User: Which surface does this nanobody cover on its target, a bacterial DUF2764 domain-containing protein?

Target: MDKYYYLVSQLPFLTFDRELPINREQFLSEAEKWLSASEMKILLKADMNDFSYESTGSNIVKEYKDFEKHLRGELAKWRKARKNKSEYKLPVDMAGIDKGTPLDIERKLLFSRWAWIENKEEGHYFDLDFLLMYFIKLQILERLFTFDVQKGKERFMLLCESALKDIKPVSRTESFSTINHEQ

Starting binder: QVQLVESGGGLVQAGDSLRLACAASGITSEIILMGWFRQAPGKEREYIARIYAEGNLPYYADSVKGRYTISRDNAKNTAYLQMNSLKPEDTANYYCAASDGSNDGPGNDRYNYWGQGTQVTVSS

Predicted starting complex, target first:
Amino acid sequence: MDKYYYLVSQLPFLTFDRELPINREQFLSEAEKWLSASEMKILLKADMNDFSYESTGSNIVKEYKDFEKHLRGELAKWRKARKNKSEYKLPVDMAGIDKGTPLDIERKLLFSRWAWIENKEEGHYFDLDFLLMYFIKLQILERLFTFDVQKGKERFMLLCESALKDIKPVSRTESFSTINHEQ
Amino acid sequence: QVQLVESGGGLVQAGDSLRLACAASGITSEIILMGWFRQAPGKEREYIARIYAEGNLPYYADSVKGRYTISRDNAKNTAYLQMNSLKPEDTANYYCAASDGSNDGPGNDRYNYWGQGTQVTVSS
């Protein structure tokens, strides 16, 4: 359905490891102009940090939570194997997380979430599922900038540049720190 | 059938605090959104705050941001508006509004229940 055409056409494009062009408060405020209260409730349940399995009202959010459960389950098995000095073969969607610093590993796990979403986006252009996936992507970007801007005041930092292909270089701005102070 | 009753209004001095409450009764379905509006004499109605049942990321108008806090008790279907550092410009009739999701309209059209209002007067 093209119900959300005007909203989607106004949203900035999101790119992994690109500066955050809009914060979640700005996104939700814009979405509220076009979405019903019931649709906003569904949107607010699309929280990547919420591990509840309560009804979300959305199949795509349920699928994302199932993916998140898979990701965490595989990590737990891998950590247990390392503690017991045995090997555990990680699935292909988690390839390479057994290497690097804890920060490198977290960035790779965020990219796994991002890649999962982009695979699901096919066929979703101006619908609620697009908005749900957009909101989760926004949360991924917020977390990326939190890792790189430990005490950074108002600047984005280039994140995961070596892990990203075909993504335009990120321009550093002061937007992220300012957004966090609006709460 | 759903009724919203505001309470907590009154006459206070500049710098004082007030806490408004809005209790919903006659509920037949979940109240998914509660909001506060105000209208000063001769002015258009202003949307000042709202909170969804999820409780995360409440909204505030710039005119009240940092001074007002909205919260809700979902078990009681009651929303609260804590108003601090009140100014004479905050003088208005304050209205509670709610949505059970039955209106499919965007913006303020989403609110399908309205209270009678409670007067807040801030003297200098």
């Amino acid at each position: 359905m093209d119900k959300y055409y005007y909203l989607v056409s106004q949203l900035p494009f999101l790119t992994f490891d690109r500066e955050l062009p809009i914060n979640r408060e700005q996104f939700l405020s814009e979405a509220e102009k076009w979405l019903s209260a019931s649709e906003m409730k569904i949107l607010l349940k699309a929280d990547m940090n919420d591990f509840s399995y309560e009804s979300t009202g959305s199949n795509i959010v349920k699928e994302y939570k199932d993916f998140e459960k898979h990701l965490r389950g595989e990590l737990a098995k891998w950590r247990k194997a390392r503690k017991n000095k045995s090997e555990y073969k990680l699935p292909v969607d988690m390839a390479g997380i057994d290497k690097g610093t804890p920060l490198d590993i977290e960035r790779k796990l965020l990219f796994s979430r991002w890649a999962w979403i982009e695979n699901k986006e096919e066929g979703h252009y101006f619908d609620l599922d697009f908005l749900l996936m957009y909101f989760i992507k926004l949360q991924i970007l917020e977390r990326l900038f939190t890792f790189d801007v430990q005490k950074g005041k108002e600047r984005f930092m280039l994140l995961c540049e070596s892990a990203l292909k075909d993504i335009k270089p990120v321009s550093r701005t002061e937007s992220f720190s300012t957004i966090n102070h609006e709460q | 059938q759903v009724q919203l009753v505001e309470s907590g209004g009154g006459l206070v001095q500049a710098g004082d605090s007030l806490r408004l409450a809005c209790a919903a009764s006659g509920i037949t379905s979940e109240i998914i959104l509660m909001g506060w509006f105000r209208q000063a004499p001769g002015k258009e109605r202003e949307y000042i705050a709202r909170i969804y049942a999820e409780g995360n990321l409440p909204y505030y108008a710039d005119s009240v941001k940092g001074r007002y806090t909205i919260s809700r008790d979902n078990a009681k279907n009651t929303a609260y508006l804590q108003m601090n550092s009140l100014k004479p410009e905050d003088t208005a009739n304050y209205y509670c509004a709610a949505s059970d999701g039955s209106n499919d309209g965007p913006g303020n059209d989403r609110y399908n229940y309205w209270g009678q209002g409670t007067q807040v007067t801030v003297s200098s």

Model: It covers a mostly helical patch running from acidic Glu32, through a loop, to Ala37, Met40, Lys41 and Leu44. Numbering is sequential along each chain, with no antibody scheme. All structures and outcomes here are computed, and none has been measured.

User: Binder Arg110, in CDR3, salt-bridges target Glu32, hydrogen-bonds to the Glu32 and Leu35 backbone, and touches Ala37. Tell me plainly whether arginine 110 to valine helps or harms binding.

Model: It harms predicted binding greatly. No reliable binding mode emerges, probably because valine lacks the reach and positive charge for those polar contacts.

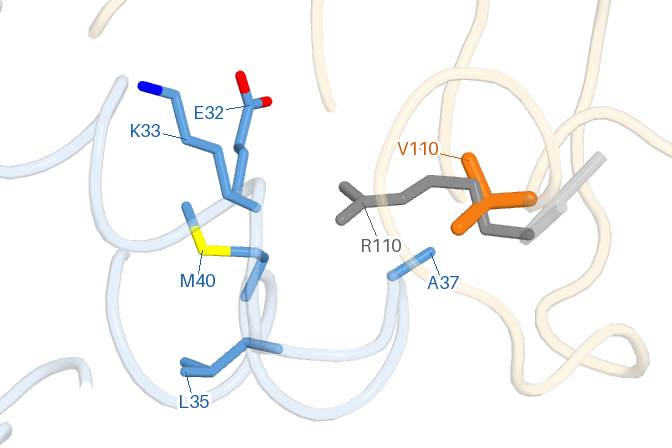
Arginine 110 to valine, with the old side chain gray, the new one orange, and target residues including Glu32 and Leu35 blue. Only one of the repeated predictions is pictured each time, with dashes for its possible hydrogen bonds; some don't hold up in repeat predictions, and the text doesn't count them.

User: Binder Asn56 grazes target Leu44 and Asp47, and binder Asp104 grazes target Ser36. With asparagine 56 to serine and aspartate 104 to threonine, should we expect improvement?

Model: No, expect no meaningful change. The serine finds no lasting contact and the threonine still grazes Ser36, suggesting both positions are peripheral.

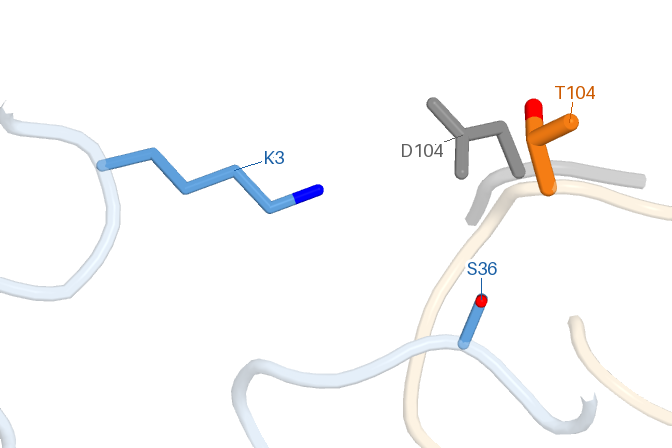
Aspartate 104 to threonine near target Lys3 and Ser36.

User: Binder Ile32 rests against target Ala37, Ser38 and Lys41, Leu33 meets that same alanine, and Gly101's backbone hydrogen-bonds to that serine. With isoleucine 32 to valine, leucine 33 to arginine and glycine 101 to methionine, which way would binding move?

Model: Downward, most likely. The prediction gives no dependable placement, and no single substitution can be blamed.

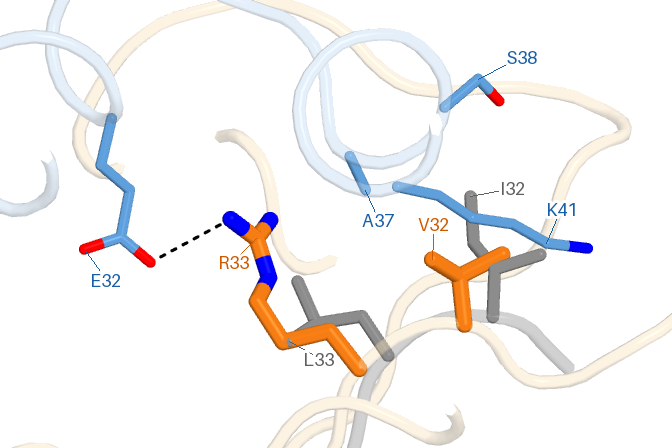
Isoleucine 32 to valine and leucine 33 to arginine near target Ala37, Ser38 and Lys41.

User: Return to binder Arg110, which grips target Glu32 and Leu35. Is the arginine 110 to lysine variant a stronger binder?

Model: Yes, it is predicted to be far stronger, and becomes the parent sequence on which trials build. Lysine keeps the salt bridge and backbone hydrogen bonds while lying against target Ser36 and Ala37. Its compact charged tip may fit the loop better, though such similar contacts hardly explain so large a gain.

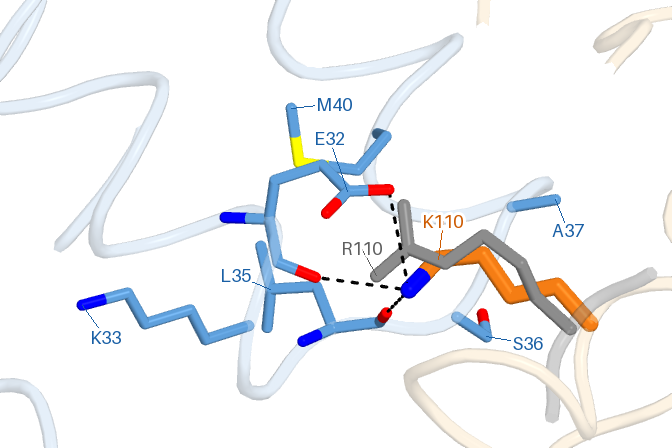
Arginine 110 to lysine near target Glu32, Leu35 and Ser36.

User: Binder Asp104 skims target Ser36, and binder Pro106 leans on target Trp34. Do aspartate 104 to serine and proline 106 to aspartate give better affinity than the parent sequence has?

Model: No, poorer predicted affinity. Both contacts persist, while binder Leu57 loses touch with target Glu32. A carboxylate may suit tryptophan's ring poorly, but this trial doesn't separate the substitutions.

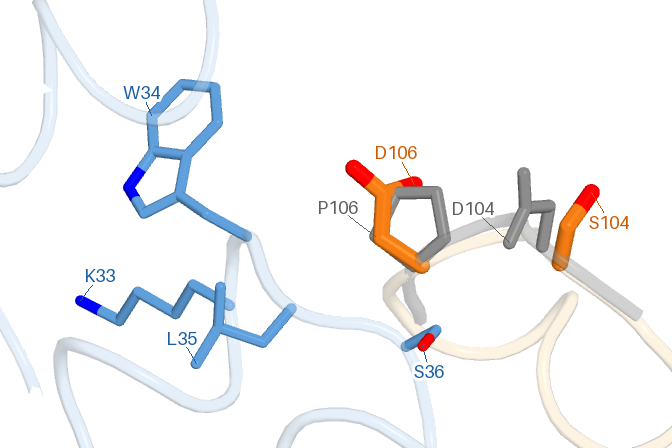
Aspartate 104 to serine and proline 106 to aspartate near target Trp34 and Ser36.

User: Binder Tyr59, in CDR2, has no stable target contact. Does tyrosine 59 to glutamine help or harm?

Model: It harms modelled binding. Glutamine hydrogen-bonds to target Ser29, but target Glu32 loses its salt bridge with binder Lys110 and its contact with binder Leu57. In this sequence, those losses may outweigh the new bond.

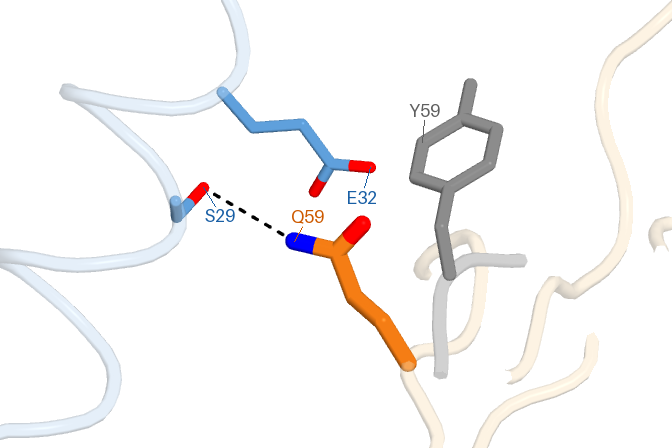
Tyrosine 59 to glutamine near target Ser29 and Glu32.

User: Binder Gly55 has no steady partner, Gly105 brushes target Leu35 and Ser36, and binder Pro106 meets target Trp34. If we introduced glycine 55 to lysine, glycine 105 to serine and proline 106 to tyrosine, should we expect improvement?

Model: Yes, improvement is expected, and all three join the parent sequence. The lysine salt-bridges target Asp47 and Asp50, the tyrosine lies against target Lys3 and Trp34, and the serine stays marginal. Charge pairing and broader aromatic contact could both contribute.

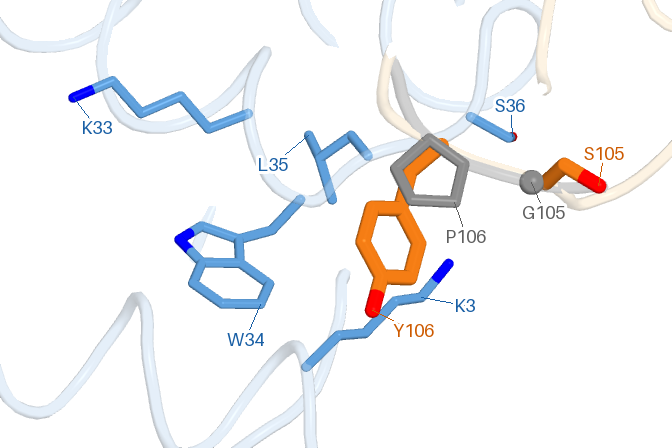
Glycine 105 to serine and proline 106 to tyrosine near target Lys3, Trp34 and Ser36.

User: Binder Ser99 just reaches target Ala37. If the parent sequence acquires serine 99 to tyrosine, which direction would binding move?

Model: Sharply downward, the prediction says. The binder finds no convincing placement, perhaps because there is no room for a ring there.

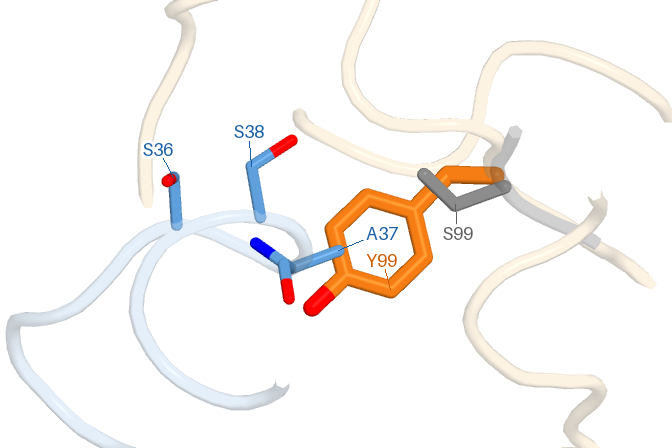
Serine 99 to tyrosine, overlaid on the earlier pose, near target Ser36, Ala37 and Ser38.

User: Binder Arg50 salt-bridges target Glu32. Binder Glu54 pairs with target Lys45, touches Leu44 and sits near like-charged Asp50, while binder Ser99 grazes target Ala37. Is a variant with arginine 50 to serine, glutamate 54 to aspartate and serine 99 to arginine stronger?

Model: No, it is predicted to be much weaker. The binder shifts: the serine has no steady partner, the aspartate pairs with target Arg18, and the arginine meets target Phe13. Lost salt bridges or crowding at position 99 could be responsible.

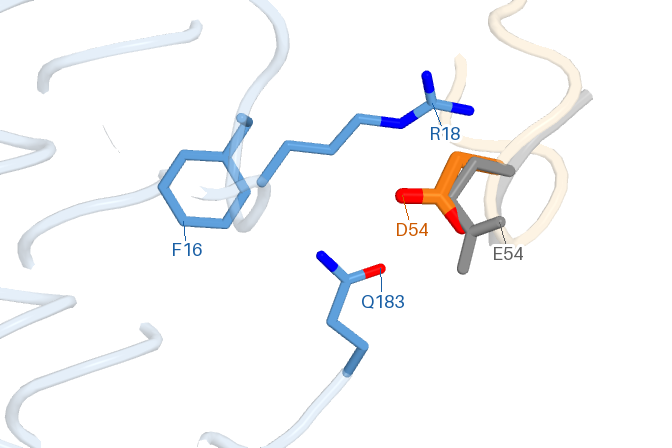
Glutamate 54 to aspartate near target Phe16 and Arg18, with the old binder overlaid on the new pose.

User: Neither Pro58 nor Tyr59 of the binder holds a target contact. Do proline 58 to alanine and tyrosine 59 to glutamine together give better affinity?

Model: Yes, better computed affinity, and both enter the parent sequence. Glutamine now hydrogen-bonds to target Leu28's backbone and rests on Glu32, while alanine has no steady contact. Since glutamine alone is unfavorable in the earlier parent sequence, removing proline may let it settle differently, though the substitutions adopted in between could also matter.

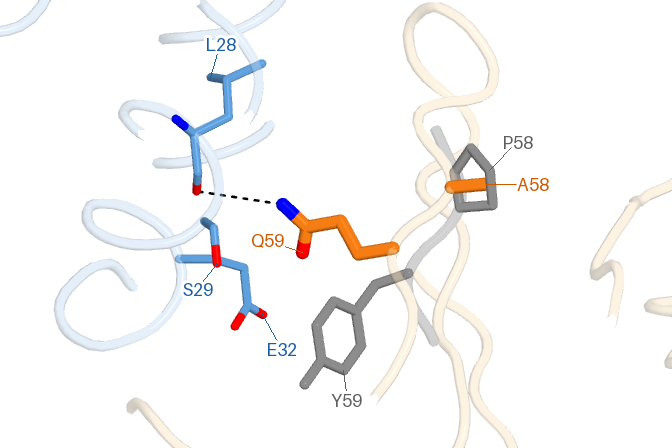
Proline 58 to alanine and tyrosine 59 to glutamine near target Leu28, Ser29 and Glu32.

User: Binder Glu30 salt-bridges target Lys41. Binder Leu33 and Ser105 skim target Ala37, the serine also brushing Leu35 and Ser36. Tell me plainly whether glutamate 30 to isoleucine, leucine 33 to serine and serine 105 to threonine help or harm.

Model: They harm predicted binding severely. Positions 30 and 33 lose their contacts, while threonine skims the same residues as before. Removing CDR1's negative charge or leucine's bulk may be costly, but neither is isolated.

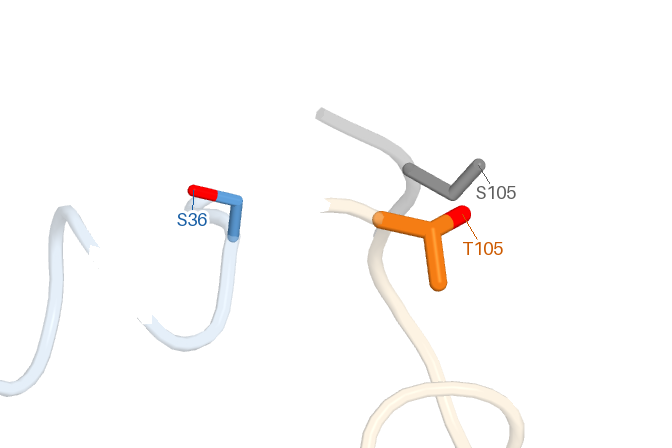
Serine 105 to threonine near target Ser36.

User: Binder Leu33 grazes target Ala37, binder Arg50 pairs with target Glu32, and binder Glu54 lies against target Leu44 and Lys45. Should we expect improvement from leucine 33 to phenylalanine, arginine 50 to tyrosine and glutamate 54 to alanine?

Model: No, expect a steep decline. Of the three, only the tyrosine touches the target, and faintly. The binder shifts, and its Tyr52 loses a hydrogen bond to target Glu32. Binder Arg50 may be an anchor, although the other substitutions confound that reading.

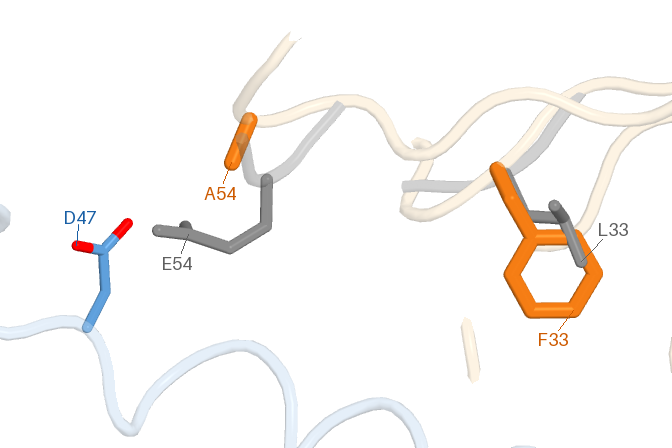
Leucine 33 to phenylalanine and glutamate 54 to alanine, with target Asp47 and the old binder overlaid on the new pose.

User: Binder Tyr52 hydrogen-bonds to target Glu32 and nestles among Ala37, Met40 and Leu44. With tyrosine 52 to arginine, where would binding go?

Model: Far downward, most likely, with no trustworthy complex predicted. Arginine could in principle pair with Glu32, but probably cannot replace a ring on that hydrophobic patch.

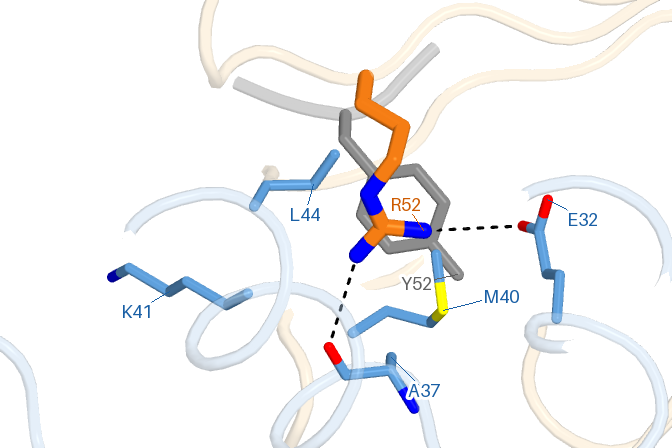
Tyrosine 52 to arginine near target Glu32, Ala37, Met40 and Leu44.

User: Binder Glu30 pairs with target Lys41. Is the glutamate 30 to aspartate variant stronger?

Model: No, it is predicted to bind about as well, so the parent sequence stays. The shorter acid loses the salt bridge, suggesting that this direct contact is dispensable.

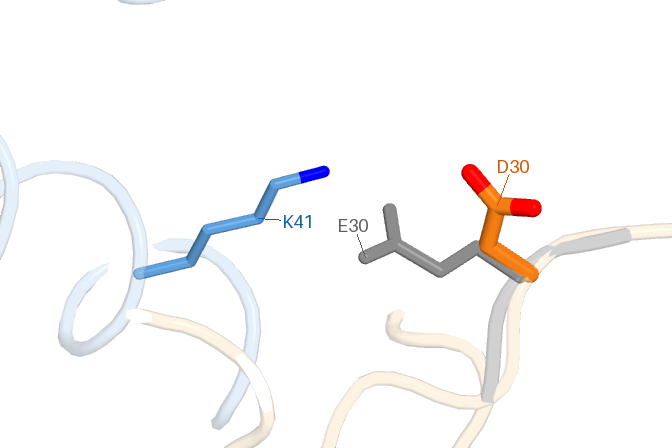
Glutamate 30 to aspartate near target Lys41.

User: Binder Tyr106 rests on target Trp34. Does tyrosine 106 to tryptophan give better affinity?

Model: No, about equal predicted affinity, and tyrosine stays. Tryptophan touches target Lys3 as well as Trp34, but either ring seems sufficient.

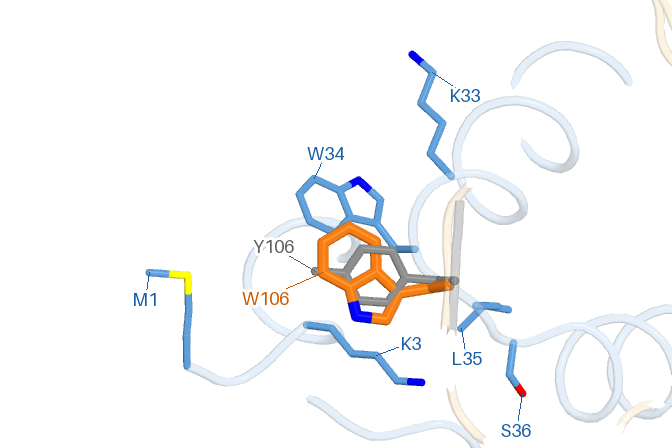
Tyrosine 106 to tryptophan near target Lys3 and Trp34.

User: Which design comes out best, and what does this target want?

Model: The best design, predicted to bind far better than the start, is: QVQLVESGGGLVQAGDSLRLACAASGITSEIILMGWFRQAPGKEREYIARIYAEKNLAQYADSVKGRYTISRDNAKNTAYLQMNSLKPEDTANYYCAASDGSNDSYGNDKYNYWGQGTQVTVSS

It carries Lys55, Ala58, Gln59, Ser105, Tyr106 and Lys110.

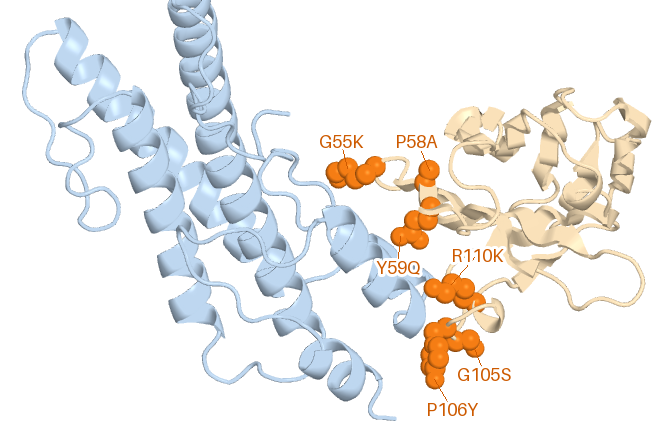
The final complex, with the target pale blue, the binder pale orange and side chains differing from the start as orange spheres.

The predictions favor surrounding target Glu32 with binder Lys110, the clearest single gain, alongside Tyr52 and probably Arg50. The tyrosine's ring also covers target Ala37, Met40 and Leu44, with binder Ile32 and Leu57 adding hydrophobic contact nearby.

At the edges, they favor binder Lys55 facing target Asp47 and Asp50, an aromatic at binder position 106 against target Trp34, and binder Gln59 accompanied by Ala58, though these gains come only in combinations. Either acid serves at binder position 30.

They disfavor valine at binder position 110, arginine at 52, bulk at 99 and possibly an acid at 106, as well as the combinations tried that replace binder Leu33, or Arg50 together with Glu54.